# Mutants of a nanobody against a cyanobacterial GST N-terminal domain-containing protein

Target sequence: MQLYYSSTSPYSRKVLVFAYELEIIDSLELIQVHPFDDPIELRQNNPLGKVPTLILDNGEPLYDSPVIVNYLQILANKTAFSVEDFVSQNRLQALGDGIMDAALSLVLENRRTQEQRSPFWQQRWEESILRSLKDFEEKYINDAQQWHIGSIAMVCSLDYLLFRLPINDWTQKYPKSANWFQVMMERQSMKITDPRN

Starting nanobody (VHH) sequence: QVQLVETGGGSVQAGDSLTLSCAASERLVNIDYLGWYRQVPGKEREPVAALNVYNGNTNYADSVEGRFTISRDNAKNTMYLRMSSLKPEDTAVYYCAAIANWGGIYIIDYWGQGTQVTVSS

Predicted structure:
């Protein structure tokens, strides 16, 4: 199987970290997308032109990252868990992915000229991130104490905030999340996939 | 606004060396690669060299590998393209670029204005 990825995509990082923690990373041929590549090969396999994209052994493509993660989970025979675990893990993945989406929207908006920017949408995305961070701190951090796709999505999203939006440093406001994050960042899977490498 | 300014272009003879510089008006943030592109009139810009800002790894187009070297000086916010063994085919306008990954796609965030390199046979 082939995985198209980039080292600075948080969605790619989520898939890579998950594959490392499942101990199946060696079954993947990792294909890094570089800025020199014409994305023709990627677009032939994924019309959205995005990473991550997984190519199965039969040549069929899978995308986006939640579909890829679900496939890897089935492949690794790690799908047997309770309804409660399903809800907590998938809710956390959705929360983490939503933070990534809002962060990306903010970063893209910040690249526009002052006249082109929408203060309304910037505020809306920022408030979405702030509410999500608050809910994680107050309601869901205990659900993230084990490694699963939910905790992986969350740690990737929080590090992405620090990586791309450092002025919005959340670590001072949310001490439980900051402590949890420090522990999670010490794992080898997080060190190997660090976009700062 | 961040501005990239190329200098060091000019006319040279085949076999000569030339070094291009690209100065950024301020420290670049949220940039993943620094790069050089070139354009011959009537053709699309093509990649020449890229440098990963985090680990220093470099990539080159096949046509320039072994002849060109990309480097940078972080203290000066400046990157360089040392071009040796220049050929008439290297004649082009050379652009520096700052490149970032956004949502799994590389996008060029900033372009320089370009500097002409002319190589006579």
């Amino acid at each position: 199987m082939q995985l198209y990825y980039s080292s600075t995509s948080p969605y790619s990082r989520k898939v890579l970290v998950f594959a490392y923690e499942l101990e199946i990373i060696d079954s993947l041929e990792l294909i890094q997308v570089h800025p020199f590549d014409d994305p023709i090969e990627l677009r032939q396999n994924n019309p959205l032109g995005k990473v991550p994209t997984l190519i199965l052994d039969n040549g069929e493509p899978l995308y986006d990252s939640p579909v890829i993660v679900n496939y890897l989970q089935i492949l690794a025979n790690k799908t047997a868990f309770s309804v409660e675990d399903f809800v907590s893990q998938n809710r956390l993945q959705a929360l983490g992915d939503g933070i990534m989406d809002a962060a990306l929207s903010l970063v893209l908006e910040n690249r526009r000229t002052q006249e082109q920017r929408s203060p309304f949408w910037q505020q809306r995305w920022e408030e979405s991130i702030l509410r999500s961070l608050k809910d994680f701190e107050e309601k869901y951090i205990n659900d993230a104490q084990q490694w699963h796709i939910g905790s992986i999505a969350m740690v990737c999203s929080l590090d992405y905030l620090l990586f791309r939006l450092p002025i919005n440093d959340w670590t001072q406001k949310y001490p439980k999340s900051a402590n949890w994050f420090q522990v999670m960042m010490e794992r080898q899977s997080m060190k190997i996939t660090d976009p700062r490498n | 606004q961040v501005q990239l300014v190329e200098t060091g272009g000019g006319s040279v003879q085949a076999g000569d060396s030339l070094t291009l510089s690209c100065a950024a008006s301020e420290r670049l943030v949220n940039i993943d690669y620094l790069g050089w592109y070139r354009q011959v009139p009537g053709k699309e810009r093509e990649p020449v060299a890229a440098l990963n800002v985090y680990n220093g790894n470099t990539n080159y187009a096949d046509s320039v590998e072994g002849r060109f070297t990309i480097s940078r000086d972080n203290a000066k916010n400046t990157m360089y393209l040392r071009m040796s063994s220049l050929k008439p085919e290297d004649t082009a306008v050379y652009y520096c670029a700052a490149i970032a990954n956004w949502g799994g796609i590389y996008i060029i965030d900033y372009w320089g204005q370009g500097t002409q390199v002319t190589v006579s046979s």

The target was a GST N-terminal domain-containing protein from Cyanophyceae. Its site combined a polar loop (Ser6, Thr8), a ring-rich loop (His34, Pro35, Phe36), a hydrophobic helical patch (Leu104, Val107, Leu108) and the basic residues Lys50, Arg111 and Arg164. All structures and binding effects were computed and would need experimental confirmation.

Numbering is sequential along each chain and follows no antibody scheme. All mutations were in the nanobody, and each mutant was built on and compared with the current lead, initially the starting design.

## 1. Asp32Glu, Tyr33Phe, Asn101Ser and Tyr106Phe

Under Asp32Glu, Tyr33Phe, Asn101Ser and Tyr106Phe, predicted affinity fell sharply. In CDR1, Asp32 had bonded to target Thr8 and Arg164, and Tyr33 had touched Pro35. In CDR3, Asn101 had hydrogen-bonded to target Ser6, and Tyr106 had covered Val33 through Pro35. Although individually conservative, the mutations together left no reliable pose.

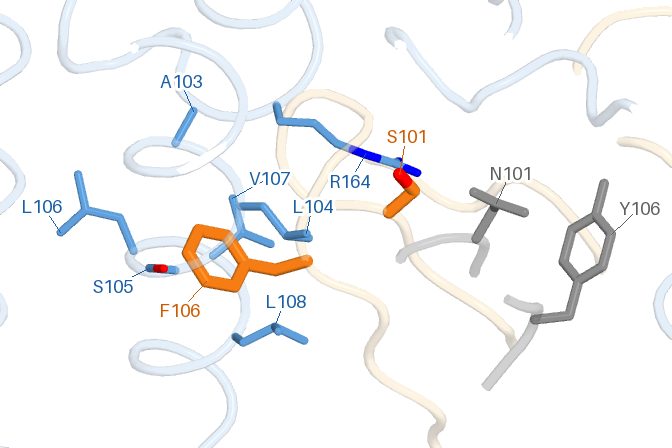
Tyr106Phe and Asn101Ser overlaid on the lead's pose near target Leu104, Val107 and Arg164, with old side chains gray, new ones orange and target residues blue. Dashes in these pictures mark polar contacts in a single prediction; the text counts only contacts that most of the models share.

## 2. Asn30Asp

Against the current lead, Asn30Asp was predicted to give a far poorer binder. Asn30 of CDR1 had rested against target Arg164 and hydrogen-bonded to its backbone; the mutant could not be placed confidently. Aspartate has nearly the same shape, so the added charge or the loss of the amide hydrogen-bond donor was probably responsible.

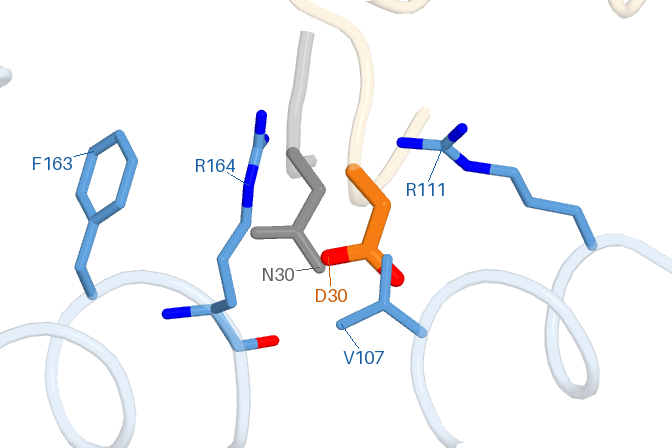
Asn30Asp with target Val107, Arg111, Phe163 and Arg164.

## 3. Asn30Glu and Trp102Tyr

The computed effect of Asn30Glu and Trp102Tyr on binding was strongly detrimental. Trp102 of CDR3 had covered the target's hydrophobic patch and Arg111, and no dependable pose remained. An acid at nanobody position 30 may again have sufficed, leaving the tyrosine's effect unresolved.

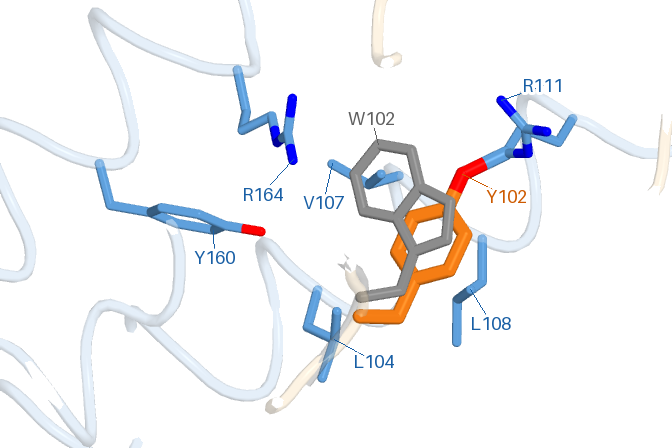
Trp102Tyr with target Leu104, Val107, Leu108 and Arg111.

## 4. Tyr106Val

For Tyr106Val, modelled binding showed a loss relative to the current lead. The CDR3 tyrosine had spanned target Ser6, Val33, His34 and Pro35. Short, beta-branched valine may have lacked the reach for this surface, although its placement was uncertain.

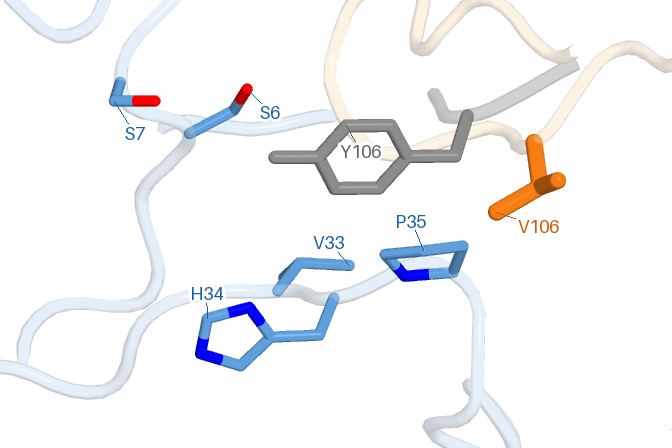
Tyr106Val with target Ser6, Val33, His34 and Pro35.

## 5. Asp32Thr, Tyr54Arg, Ile99Phe and Gly104Lys

Under Asp32Thr, Tyr54Arg, Ile99Phe and Gly104Lys, expected affinity dropped steeply, with no credible pose. Tyr54 of CDR2 had contacted target Thr8, Phe163 and Arg196; in CDR3, Ile99 had met target Pro35 and Gly104 had grazed Lys50. Removing the Asp32 salt bridge while adding positive charge plausibly conflicted with this basic site.

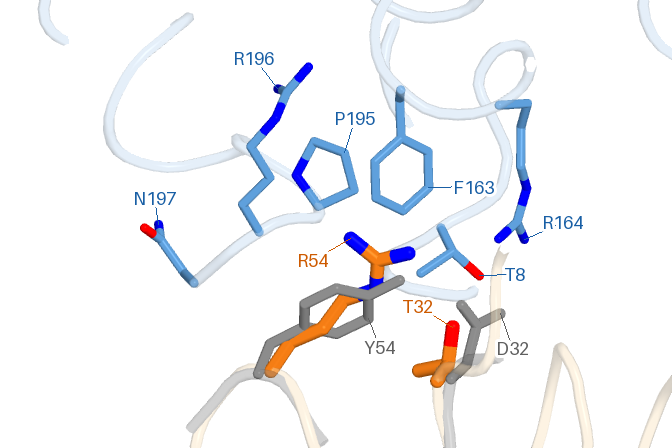
Tyr54Arg and Asp32Thr overlaid on the lead's pose near target Thr8, Phe163, Arg164 and Arg196.

## 6. Asp32Trp and Ile105Tyr

Asp32Trp with Ile105Tyr was predicted to leave the nanobody a much poorer binder. Tryptophan could not reproduce the salt bridge to target Arg164, and tyrosine enlarged a CDR3 residue that had lain against target Gly49 and Lys50. Either could explain the lack of a settled pose.

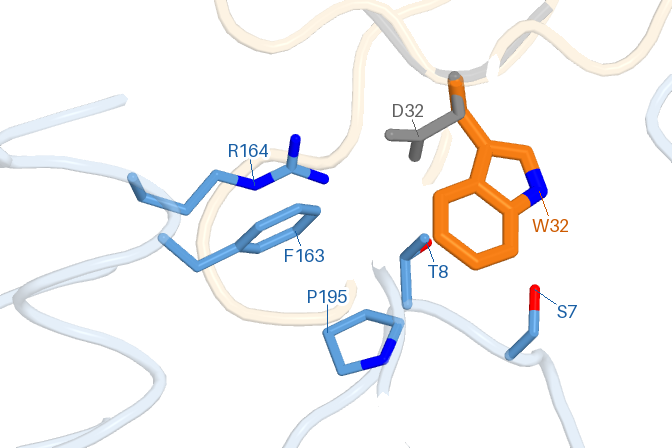
Asp32Trp overlaid on the lead's pose near target Thr8, Phe163 and Arg164.

## 7. Asn52Ser and Ile107Gly

The modelled effect of Asn52Ser and Ile107Gly on binding was severely detrimental. Neither Asn52 (CDR2) nor Ile107 (CDR3) had touched the target consistently, so contacts did not explain why the pose became unreliable. Altered loop conformation was one possibility.

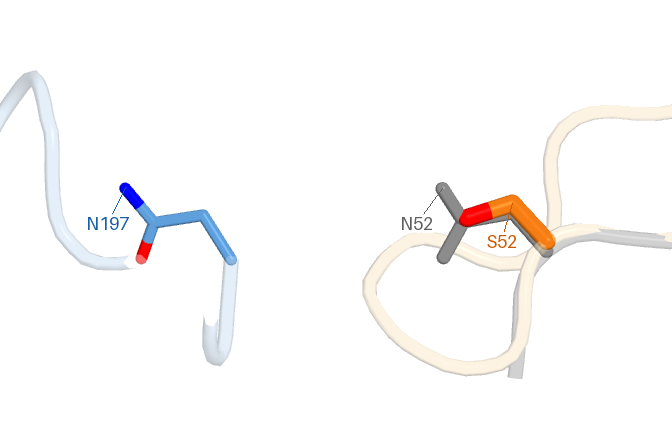
Asn52Ser overlaid on the lead's pose near target Asn197.

## 8. Trp102Leu

For Trp102Leu, predicted binding showed a gain over the current lead. Leucine kept the contacts with target Leu104, Val107 and Leu108 but released Arg111, which now met nanobody Tyr110. A compact aliphatic side chain apparently sufficed for this aliphatic patch. The mutation was carried forward.

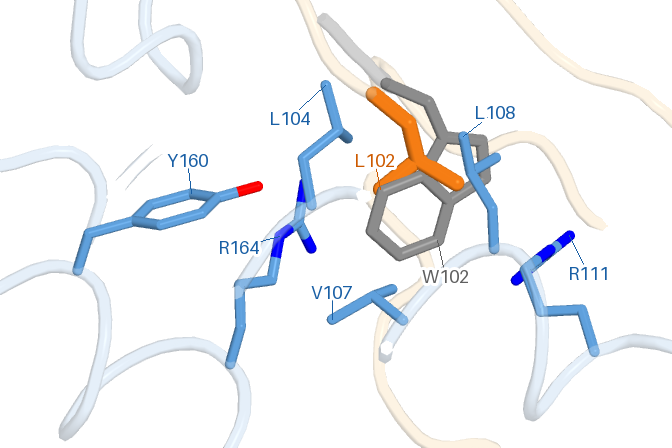
Trp102Leu with target Leu104, Val107, Leu108 and Arg111.

## 9. Asp32Ala

Under Asp32Ala, computed affinity went down sharply. Alanine removed the carboxylate that had hydrogen-bonded to target Thr8 and paired with Arg164, and no trustworthy pose emerged. This isolated mutation suggested that losing Asp32 had also contributed to the outcomes of mutants 1, 5 and 6.

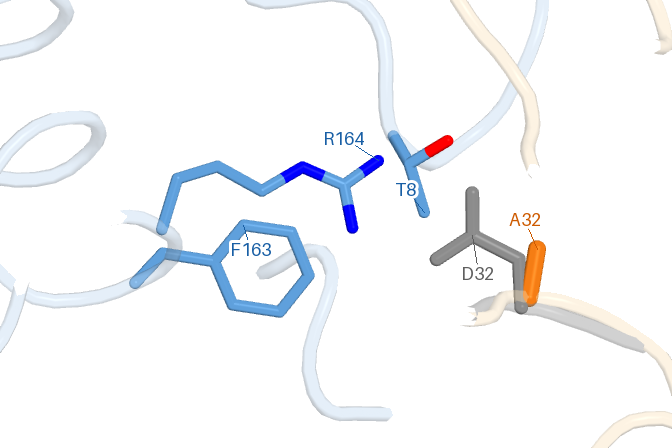
Asp32Ala overlaid on the lead's pose near target Thr8, Phe163 and Arg164.

## 10. Asn101Glu and Leu102Phe

Against the current lead, Asn101Glu with Leu102Phe was predicted to leave binding about unchanged. Glu101 added hydrogen bonding to target Thr8, and Phe102 reached beyond the hydrophobic patch to target Arg111 and Arg164. However, nanobody Asp32 and Tyr33 lost their respective hydrogen bonds to target Thr8 and His34, perhaps offsetting the gains. The mutant was not retained.

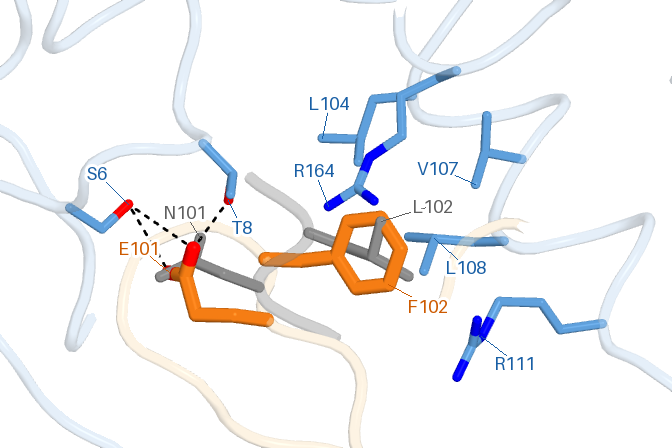
Leu102Phe and Asn101Glu with target Ser6, Thr8, Leu104, Arg111 and Arg164.

## 11. Asn30Trp, Asn59Ile, Asn101Trp and Tyr110Gln

The predicted effect of Asn30Trp, Asn59Ile, Asn101Trp and Tyr110Gln on binding was detrimental. Trp30 preserved its predecessor's contacts and added target Asn110, while Ile59 of CDR2 extended from target Phe36 to His34 and Pro35. Trp101 lay against target Ser6, Ser9 and Val51 but lost the hydrogen bonds to Ser6 and Arg164, and Gln110 only brushed target Arg111. The extra packing seemingly did not repay these losses.

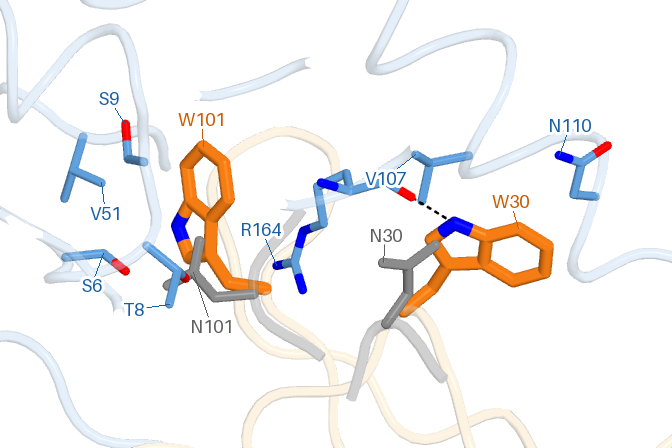
Asn30Trp and Asn101Trp with target Ser6, Ser9, Val51, Asn110 and Arg164.

## 12. Gly103Asp and Tyr106Leu

For Gly103Asp with Tyr106Leu, computed binding improved over the current lead. Where glycine had scarcely engaged, Asp103 of CDR3 contacted target Tyr11 and Leu104, formed a salt bridge with Lys50 and made a main-chain hydrogen bond with Val51. Leu106 still covered target Val33 through Pro35, while nanobody Asn101 took over the tyrosine's hydrogen bond to the Val33 backbone. The new interactions presumably outweighed bonds and packing lost at target Thr8, His34 and Arg111, although neither mutation was tested alone. Both were carried forward.

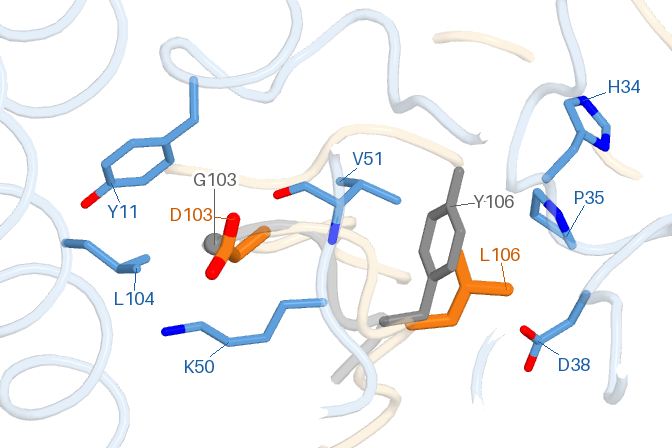
Tyr106Leu and Gly103Asp with target Tyr11, His34, Pro35, Lys50 and Val51.

## 13. Asn30Trp, Asp32Leu, Tyr33Lys and Asn101Phe

Under Asn30Trp, Asp32Leu, Tyr33Lys and Asn101Phe, predicted affinity declined greatly, and the pose was undefined. The mutations removed side chains bonded to target Arg164 and Ser6, along with the ring resting on target His34 and Pro35. Given mutant 9, losing Asp32 may have been enough.

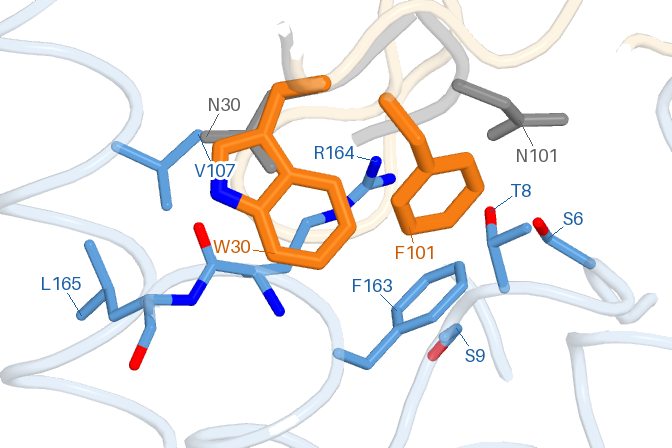
Asn30Trp and Asn101Phe overlaid on the lead's pose near target Ser6, Thr8, Val107 and Arg164.

## 14. Ile108Tyr

Against the current lead, Ile108Tyr was predicted to yield a far weaker binder. Ile108 of CDR3 had made no persistent target contact, and the mutant had no convincing pose, so contacts offered no explanation.

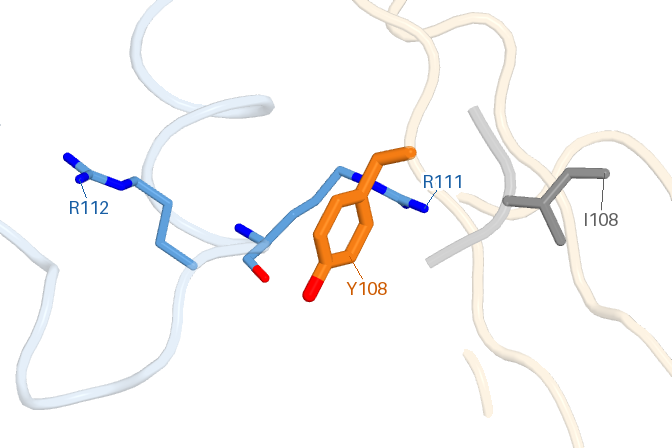
Ile108Tyr overlaid on the lead's pose near target Arg111 and Arg112.

## 15. Ala100Leu, Asn101Glu, Ile108Tyr and Tyr110Glu

The modelled effect of Ala100Leu, Asn101Glu, Ile108Tyr and Tyr110Glu on binding was favorable. In CDR3, Leu100 settled against target Val107 and Arg111, whereas alanine had only skimmed Arg111. The Glu101 side chain hydrogen-bonded to target Thr8 as well as Ser6. Tyr108 and Glu110 made little or no contact, and nanobody Asn30 lost its hold on target Arg164. Added packing and hydrogen bonding may explain the gain, but no single mutation could be credited, and why Ile108Tyr was tolerated here remained unclear. All four were retained.

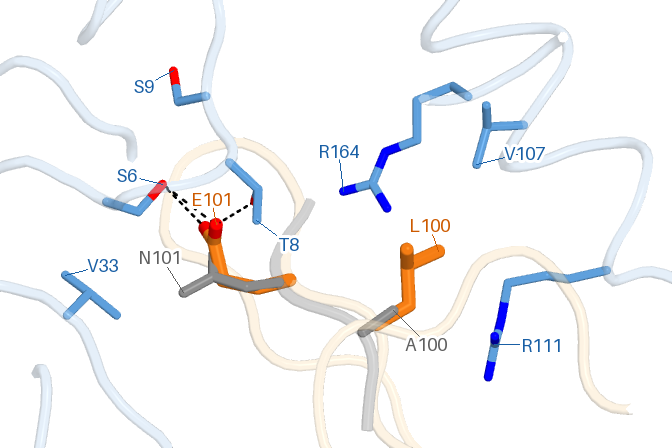
Asn101Glu and Ala100Leu with target Ser6, Thr8, Val107, Arg111 and Arg164.

## Final design and target preferences

The best design carried Ala100Leu, Asn101Glu, Trp102Leu, Gly103Asp, Tyr106Leu, Ile108Tyr and Tyr110Glu, all in CDR3. It was predicted to bind far better than the starting design, with moderate confidence in the modelled interface.

Final nanobody sequence: QVQLVETGGGSVQAGDSLTLSCAASERLVNIDYLGWYRQVPGKEREPVAALNVYNGNTNYADSVEGRFTISRDNAKNTMYLRMSSLKPEDTAVYYCAAILELDGILIYDEWGQGTQVTVSS

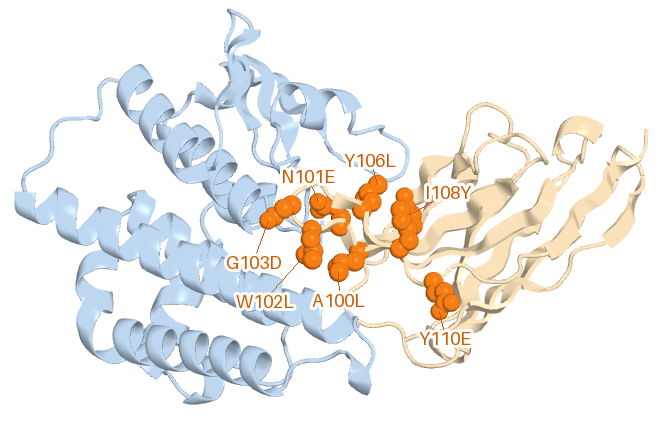
The final complex, with the target pale blue, the nanobody pale orange and side chains that differ from the start as orange spheres.

The predictions favored a binder that met the target's polar and basic residues with acidic side chains. Nanobody Asp32, paired with target Arg164, was the clearest requirement, since every mutant replacing it lacked a reliable pose. Position 101 suited a hydrogen-bonding asparagine or glutamate beside target Ser6 and Thr8, and Asp103 fitted near target Lys50, although their salt bridge was absent from the final model.

Nonpolar contacts completed the preferred interface: nanobody Leu100 and Leu102 against the target's helical patch, and nanobody Tyr33, Ile99 and Leu106 around target Pro35. Nanobody Pro47, Ala50 and Asn59 met target Phe36, and Tyr54 lay against target Phe163 and Arg196. The predictions disfavored an acid at nanobody position 30, valine at 106 and, in combined mutants, aromatic residues at 101 or added positive charge. They also argued for caution at nanobody positions 52, 107 and 108, where mutations could be costly despite little direct contact.